# Antibody substitutions at a helical site on a DUF2513 protein

The site on this DUF2513 domain-containing protein from Nitrososphaerota poses a mixed chemical problem. A helix presents leucine, isoleucine and methionine side chains among charged and polar neighbours, so a binder has to cover a greasy surface while leaving the polar groups either paired or in water. All structures and effects on binding described here are computed, not measured.

Target sequence: MVLPLKNIIYEKINNAKHTTDKDLLKILIKEKIDVSQKDINKVLLHLEIMNLISVRWDGKDKKRIEISNKEHEKSNAMW

Starting antibody Fv: VH: QVQLVQSGAEVKKPGASVKVSCKAFGYTFTNRLIHWVRQAPGQGLEWVGWIYPKRNAPNYAQKFQGRVTMTRDTSISTAYMELSRLRSDDTAVYYCARLNPPGNDIDIWGQGTMVTVSS VL: DIQMTQSPSSVSASVGDRVTIACRASESIGINLNWYQQRPGKAPQLLIYAASTLHSGVPSRFSGSGSGTDFTLTINSLQPEDFATYYCQQNEFESSTFGGGTKLEIK

Here is the predicted structure of the unmutated complex.
Amino acid sequence: MVLPLKNIIYEKINNAKHTTDKDLLKILIKEKIDVSQKDINKVLLHLEIMNLISVRWDGKDKKRIEISNKEHEKSNAMW
Amino acid sequence: QVQLVQSGAEVKKPGASVKVSCKAFGYTFTNRLIHWVRQAPGQGLEWVGWIYPKRNAPNYAQKFQGRVTMTRDTSISTAYMELSRLRSDDTAVYYCARLNPPGNDIDIWGQGTMVTVSS
Amino acid sequence: DIQMTQSPSSVSASVGDRVTIACRASESIGINLNWYQQRPGKAPQLLIYAASTLHSGVPSRFSGSGSGTDFTLTINSLQPEDFATYYCQQNEFESSTFGGGTKLEIK
């Protein structure tokens, strides 16, 4: 059974504590997961909206990603 | 106090556009989605879309793709919904809402903006 | 987009009755299902989120159940203030849709 991409990406971020969108792409390709940077960016937006991660730009085309330690919006049955 | 305050009622002719504003008070505007939901007279609720103000990232219901544009101005904590090529079945009350229940005590709905499209 | 089918479209009941409202999703949504109450002339108000969790301040006579595609809102011991229209809503990330509504009328 294949886990949803959102869950896979969240677990990678959680294990790393700090990562980048480019590092996430490299990791997922190495694990033979069929994804594009566009797919990853959609998931990252979703996770940021859910307050599960923090995202900031590092230069023009790289995003730094951290696990969020905020307690707000822990459940996501609703937006 | 947390609230959303919308612009006033609009009367438009078919083929025109309307832009409804929604100003947020009492919370960090950029951190929460703003949903737009409409309700035609005597009818049910219809989701139009949402915008994530922090990233200016909208997401529209398929029915409205190509006719709706959602934007915001973070300097005045205001979201906008513009609907183009209006037709009579776009007549409705348009609500903006912060719909995010977990870890938030209540949903926050704007007062609604009546948009009437008539020839 | 996910279609939400709500039934019945209306129900007439007496104070003290038990009322059950159903909602069905066109594909599995897990527990990402909310219930709203809308009184005439008012904006909707959240009752239940995550299929079964009561929102703060909602009376315990309201309950929700279900997962996947089939969900139920139950009102035990109907009160006069429960006279309203009820909507289910799914809120998957890519889209959010409402059911058609159930108007609850007091006999």

Antibody residues carry H: for the heavy chain or L: for the light chain, and are numbered sequentially along each. Target residues have no prefix.

At the start, H:L33, H:W50, H:Y52 and L:F93 surround I49. CDR-H2 also covers L45 and pairs with E48, while the light chain reaches A77 and M78. Each candidate is built from, and compared with, the parent sequence, meaning the best design up to that point.

## 1. H:L33F

H:L33 in CDR-H1 rests against I49 and W79. Phenylalanine here is expected to reduce affinity sharply, and the parent sequence stays. No reliable binding geometry emerges; a rigid aromatic ring may be too bulky for the space beside I49.

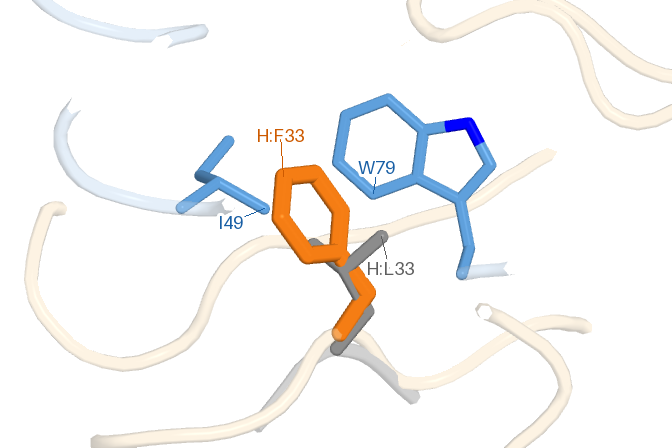
H:L33F is overlaid on the parent's pose near I49 and W79, with the old side chain gray, the new one orange and target residues blue. Here and below, any dashes link polar atoms that lie close in one sampled model; the text goes by what most predictions agree on, which may be fewer bonds.

## 2. H:Y52T + L:F93W

H:Y52 in CDR-H2 spans L45, E48 and I49, while L:F93 in CDR-L3 meets H46 and I49. The pair is expected to reduce affinity greatly and is dropped. The complex cannot be modelled with confidence. Threonine may cover too little of the helix, or tryptophan may crowd it, but their effects cannot be separated.

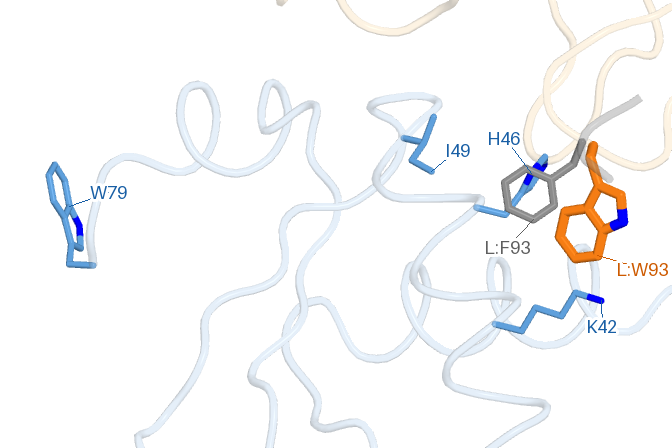
L:F93W is shown with K42, H46, I49 and W79.

## 3. H:P101Y

H:P101 in CDR-H3 only grazes W79. Tyrosine is expected to reduce affinity, so proline remains. The candidate's placement on the target is uncertain. Proline restricts the backbone, and that restraint may matter more to this loop than extra aromatic surface.

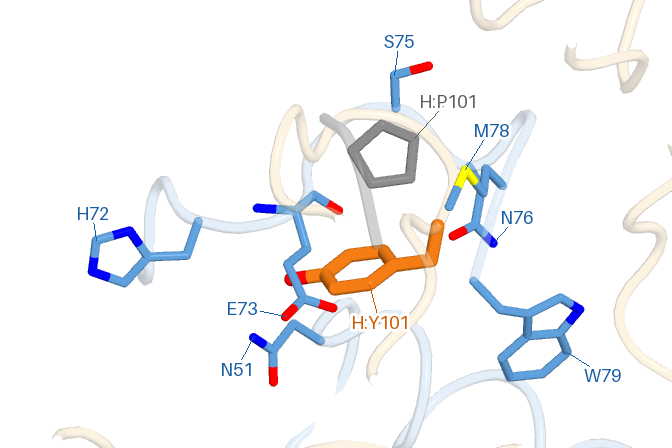
H:P101Y is overlaid on the parent's pose, with target residues including N51, M78 and W79.

## 4. H:L33V + H:P58A

H:L33 contacts I49 and W79, whereas H:P58 in CDR-H2 has no consistent partner on the target. Together the substitutions are expected to enhance affinity, and both enter the parent sequence.

H:V33 keeps I49 but gives up W79, and H:A58 stays off the target. The antibody repositions: H:P101 now meets M50 and N51, H:N104 meets M50, and H:A57 leaves L45. The shorter valine may let CDR-H3 settle against the helix, although removing the proline could also contribute.

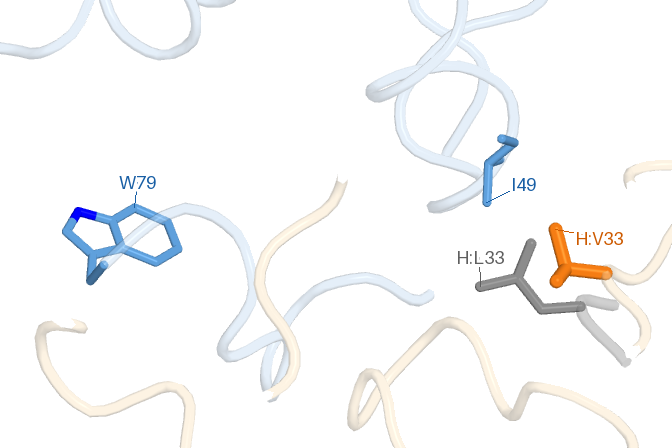
H:L33V is shown with I49 and W79.

## 5. H:V33P

H:V33 lies against I49. With proline in its place, the expected result is reduced affinity, and valine is retained. Proline still touches I49, but H:Y52 loses E48, H:P101 loses N51 and H:N104 loses M50. A constrained backbone lacking its amide hydrogen plausibly disturbs the neighbouring loops.

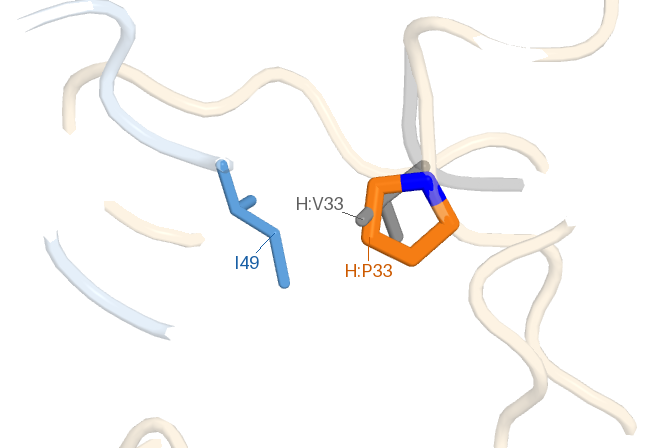
H:V33P is shown beside I49.

## 6. H:R55L

H:R55 in CDR-H2 lies along L45 and W57, forms a salt bridge with E48 and hydrogen-bonds to the V55 backbone. Leucine is expected to reduce affinity severely and is not adopted. No dependable complex is obtained. Leucine offers hydrocarbon but neither a charge nor a side-chain hydrogen-bond donor, which probably explains the loss.

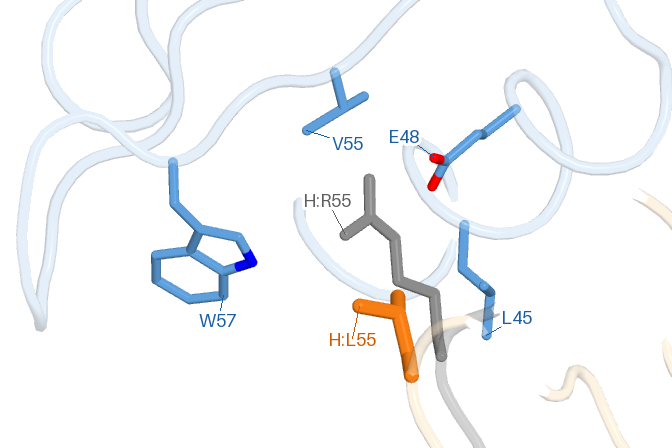
H:R55L is shown with L45, E48, V55 and W57.

## 7. H:N104P + L:T53R

H:N104 in CDR-H3 contacts M50, and L:T53 in CDR-L2 brushes K74. This combination is expected to reduce affinity, leaving the parent sequence in place.

The binding orientation changes. H:P104 has no stable contact, H:P101 loses M50 and N51, and L:R53 only skims N76. Withdrawal of CDR-H3 is a likely cause, though neither substitution is tested alone.

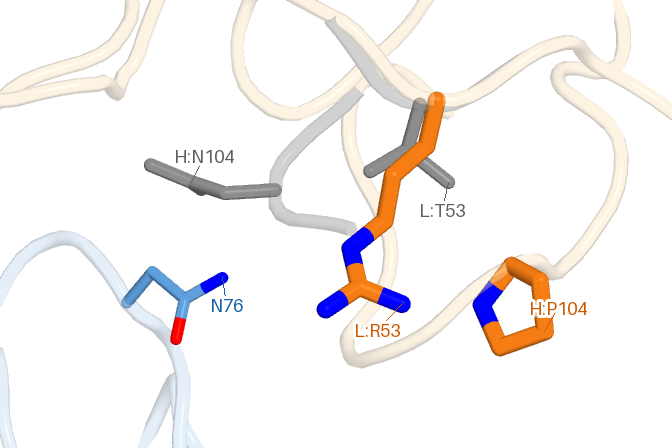
H:N104P + L:T53R is shown with N76, the parent antibody overlaid on the new pose.

## 8. L:N91D

L:N91 in CDR-L3 touches M78 in the starting design but has no persistent contact in the current parent. Aspartate is expected to reduce affinity and is set aside. It makes no regular contact either, yet the antibody shifts and H:N104 loses M50. Since the two side chains are similar in size, the added negative charge is the likely difficulty.

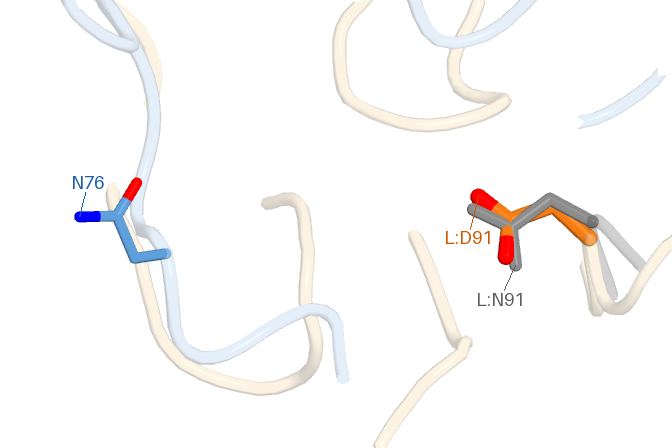
L:N91D is shown with N76.

## 9. L:N91L

The same asparagine, L:N91, still without a firm target partner, becomes leucine. Enhanced affinity is expected, and the substitution is carried forward.

Leucine does not engage the target itself, but nearby L:F93 gains a contact with K42. Taken with the aspartate result, this suggests that the position prefers a nonpolar side chain, perhaps to support CDR-L3 from within the antibody.

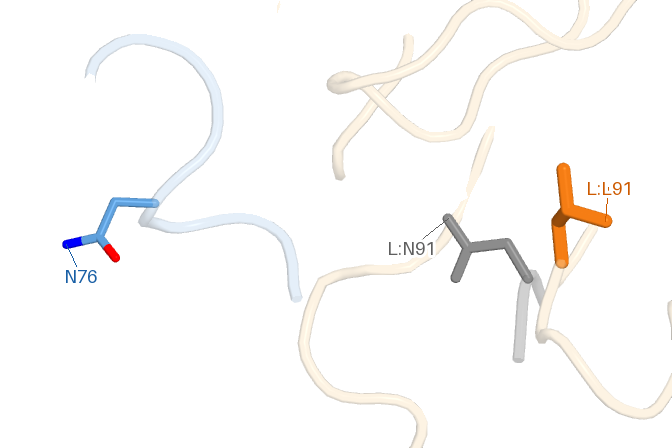
L:N91L is shown with N76.

## 10. H:W50R

H:W50 in CDR-H2 sets its ring against I49. A large reduction in affinity is expected from arginine, so tryptophan stays. The bound arrangement is too uncertain to interpret. Trading a broad aromatic face for a flexible, charged group probably leaves the isoleucine poorly covered.

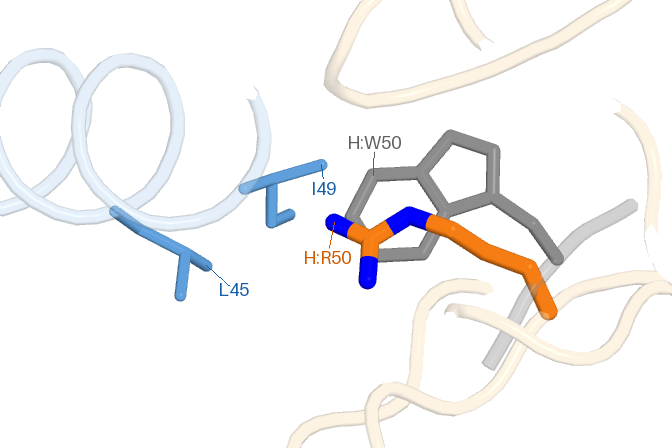
H:W50R is shown with L45 and I49.

## 11. H:L99F

H:L99 in CDR-H3 makes only marginal contact with I49. Phenylalanine is expected to enhance affinity and joins the parent sequence.

The ring reaches both I49 and M50, while the salt bridge between H:K54 and E48 disappears. Filling the space beside these hydrophobic side chains apparently outweighs the lost ion pair.

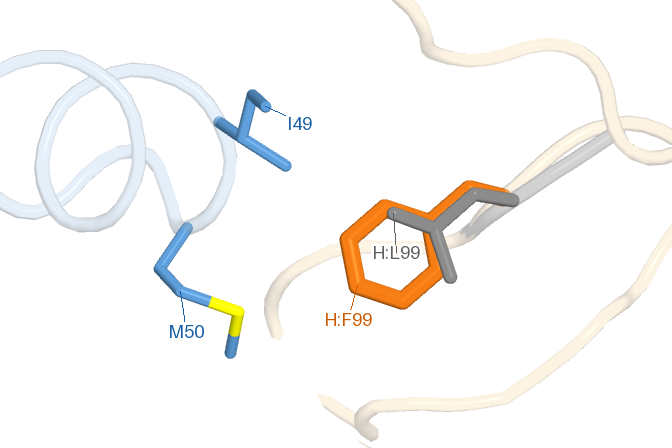
H:L99F is shown with I49 and M50.

## 12. H:N31R

H:N31 in CDR-H1 has no regular contact with the target. Arginine is expected to leave affinity about the same and is not kept. It finds no partner of its own. The H:K54 salt bridge to E48 returns without evident benefit, suggesting that this pairing contributes little.

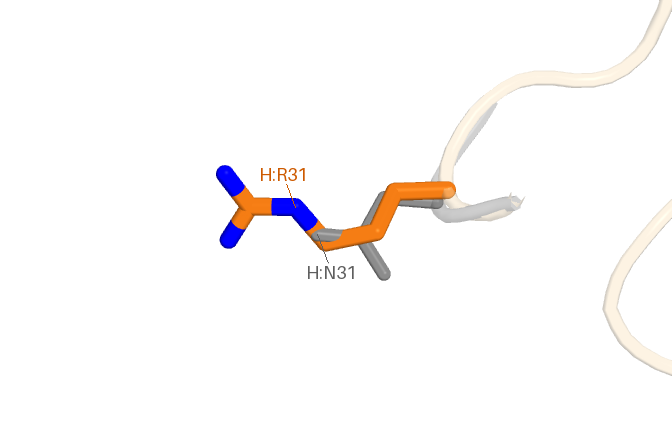
H:N31R is shown with no target residue close enough to draw.

## 13. H:I34T

H:I34, also in CDR-H1, does not engage the target. Expected affinity is essentially unchanged with threonine, and the parent sequence stands. No contacts are gained or lost, perhaps because threonine preserves the β-branched shape of isoleucine.

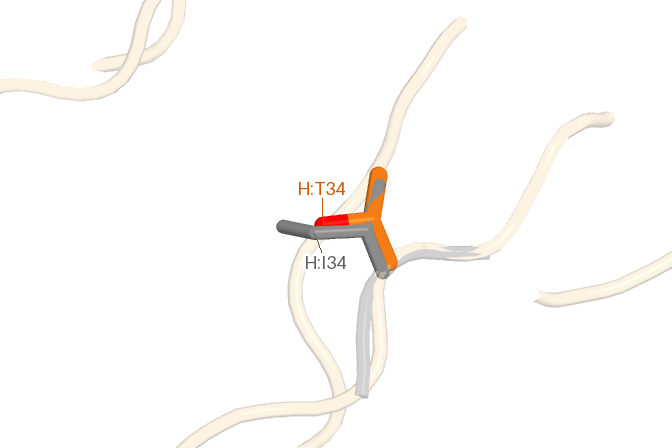
H:I34T is shown with no target residue within drawing range.

## 14. H:K54Y

H:K54 in CDR-H2 now touches E48 only lightly. Replacing it with tyrosine is expected to reduce affinity, so lysine is retained.

The ring lies against E48 and H:P102 gains E73, but L:A50 loses M78. That loss, or the removal of a positive charge near the glutamate, may cost more than the new contacts return.

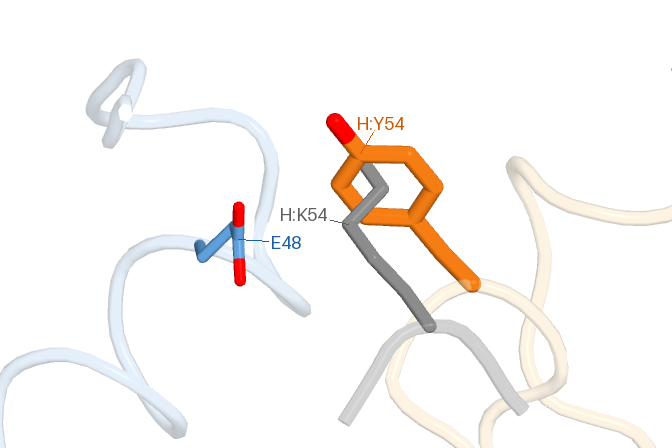
H:K54Y is shown beside E48.

## 15. L:Y49F

L:Y49 is a framework residue with no lasting target contact. Removing its hydroxyl is expected to have little effect on affinity, and tyrosine stays. Phenylalanine likewise remains off the target. L:I31 gains a contact with M78, which seems to add little.

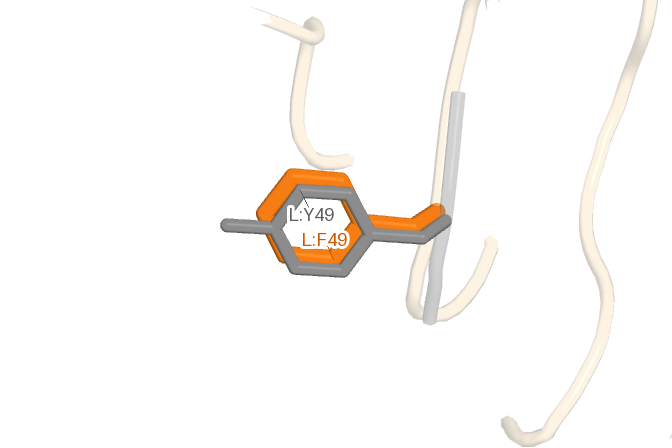
L:Y49F is shown with no target residue near enough to include.

## 16. H:Y52L + L:N34D

H:Y52 covers L45, E48 and I49, while L:N34 in CDR-L1 has no stable target partner. These substitutions are expected to reduce affinity markedly and are discarded.

No trustworthy binding mode results. Both candidates that remove H:Y52 fare poorly, consistent with a need for its ring, but each carries a second substitution. Here the new charge at L:D34 could also be responsible.

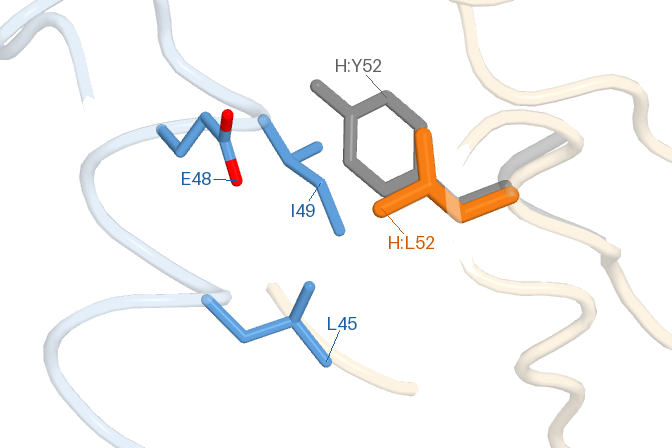
H:Y52L is overlaid on the parent's pose with L45, E48 and I49.

## 17. H:V33L + H:F99L

H:V33 contacts I49, and H:F99 contacts I49 and M50. Returning both to leucine is expected to reduce affinity substantially, so the parent sequence holds.

H:L33 still reaches I49, but H:L99 disengages and the antibody moves. H:N104 loses M50 and L:A50 loses M78, although H:K54 regains its salt bridge with E48. The result fits a preference for a compact residue at heavy position 33 alongside a larger one at 99.

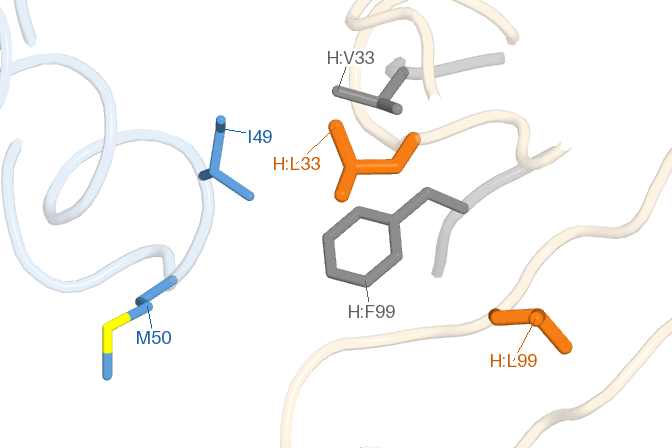
H:V33L + H:F99L is shown with I49 and M50.

## 18. H:V33R + H:F99V

H:V33, against I49, becomes arginine, and H:F99, against I49 and M50, becomes valine. A steep reduction in affinity is expected, and neither is kept.

Arginine maintains contact with I49, but valine falls short of the target. H:P101 loses M50 and N51, and H:N104 loses M50, while the H:K54 salt bridge again returns. The missing ring and a bulky charge beside I49 may both loosen CDR-H3.

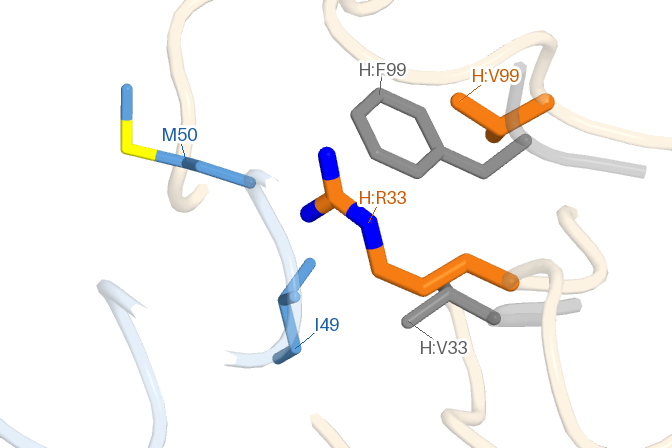
H:V33R + H:F99V is shown with I49 and M50.

## The resulting design

The best design overall is candidate 11, carrying H:L33V + H:P58A + H:L99F + L:N91L. Together these are expected to enhance affinity greatly over the start, though confidence in the modelled interface is moderate.

Final sequence: VH: QVQLVQSGAEVKKPGASVKVSCKAFGYTFTNRVIHWVRQAPGQGLEWVGWIYPKRNAANYAQKFQGRVTMTRDTSISTAYMELSRLRSDDTAVYYCARFNPPGNDIDIWGQGTMVTVSS VL: DIQMTQSPSSVSASVGDRVTIACRASESIGINLNWYQQRPGKAPQLLIYAASTLHSGVPSRFSGSGSGTDFTLTINSLQPEDFATYYCQQLEFESSTFGGGTKLEIK

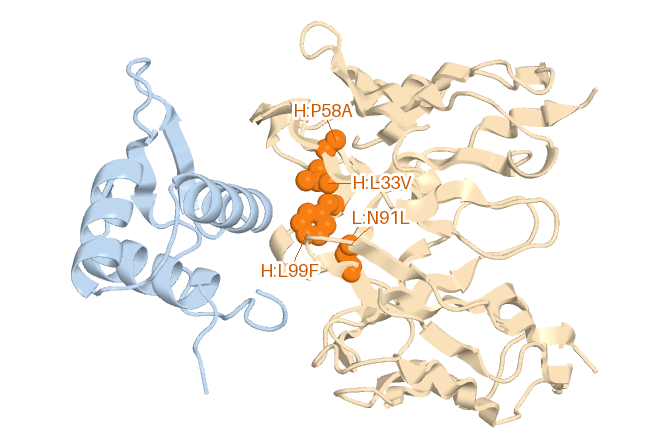
The whole final complex is shown with the target pale blue, the antibody pale orange and side chains that differ from the start as orange spheres.

## What this target wants from a binder

The predictions favor a close-fitting, largely aromatic enclosure around I49, formed by H:W50, H:Y52, H:F99 and L:F93 together with a compact H:V33. H:Y52 also covers L45 and E48, and L:F93 extends to K42, L45 and H46. The support for those two rings comes from their contacts and from paired substitutions only.

At the polar edge, the predictions favor arginine at H:R55, which pairs with E48 and hydrogen-bonds to the V55 backbone. A second salt bridge from H:K54 appears dispensable, although lysine is still preferred to tyrosine there.

At the end of the helix, the favored arrangement keeps H:F99, H:P101 and H:N104 against M50, with H:N104, L:N32 and L:A50 covering M78. Nonpolar L:L91 seems to help indirectly.

The models argue against phenylalanine or proline at heavy position 33, arginine in place of H:W50, a smaller aliphatic residue in place of H:F99, leucine in place of H:R55 and aspartate at light position 91. More broadly, they disfavor substitutions that draw CDR-H3 away from M50, even when contacts appear elsewhere.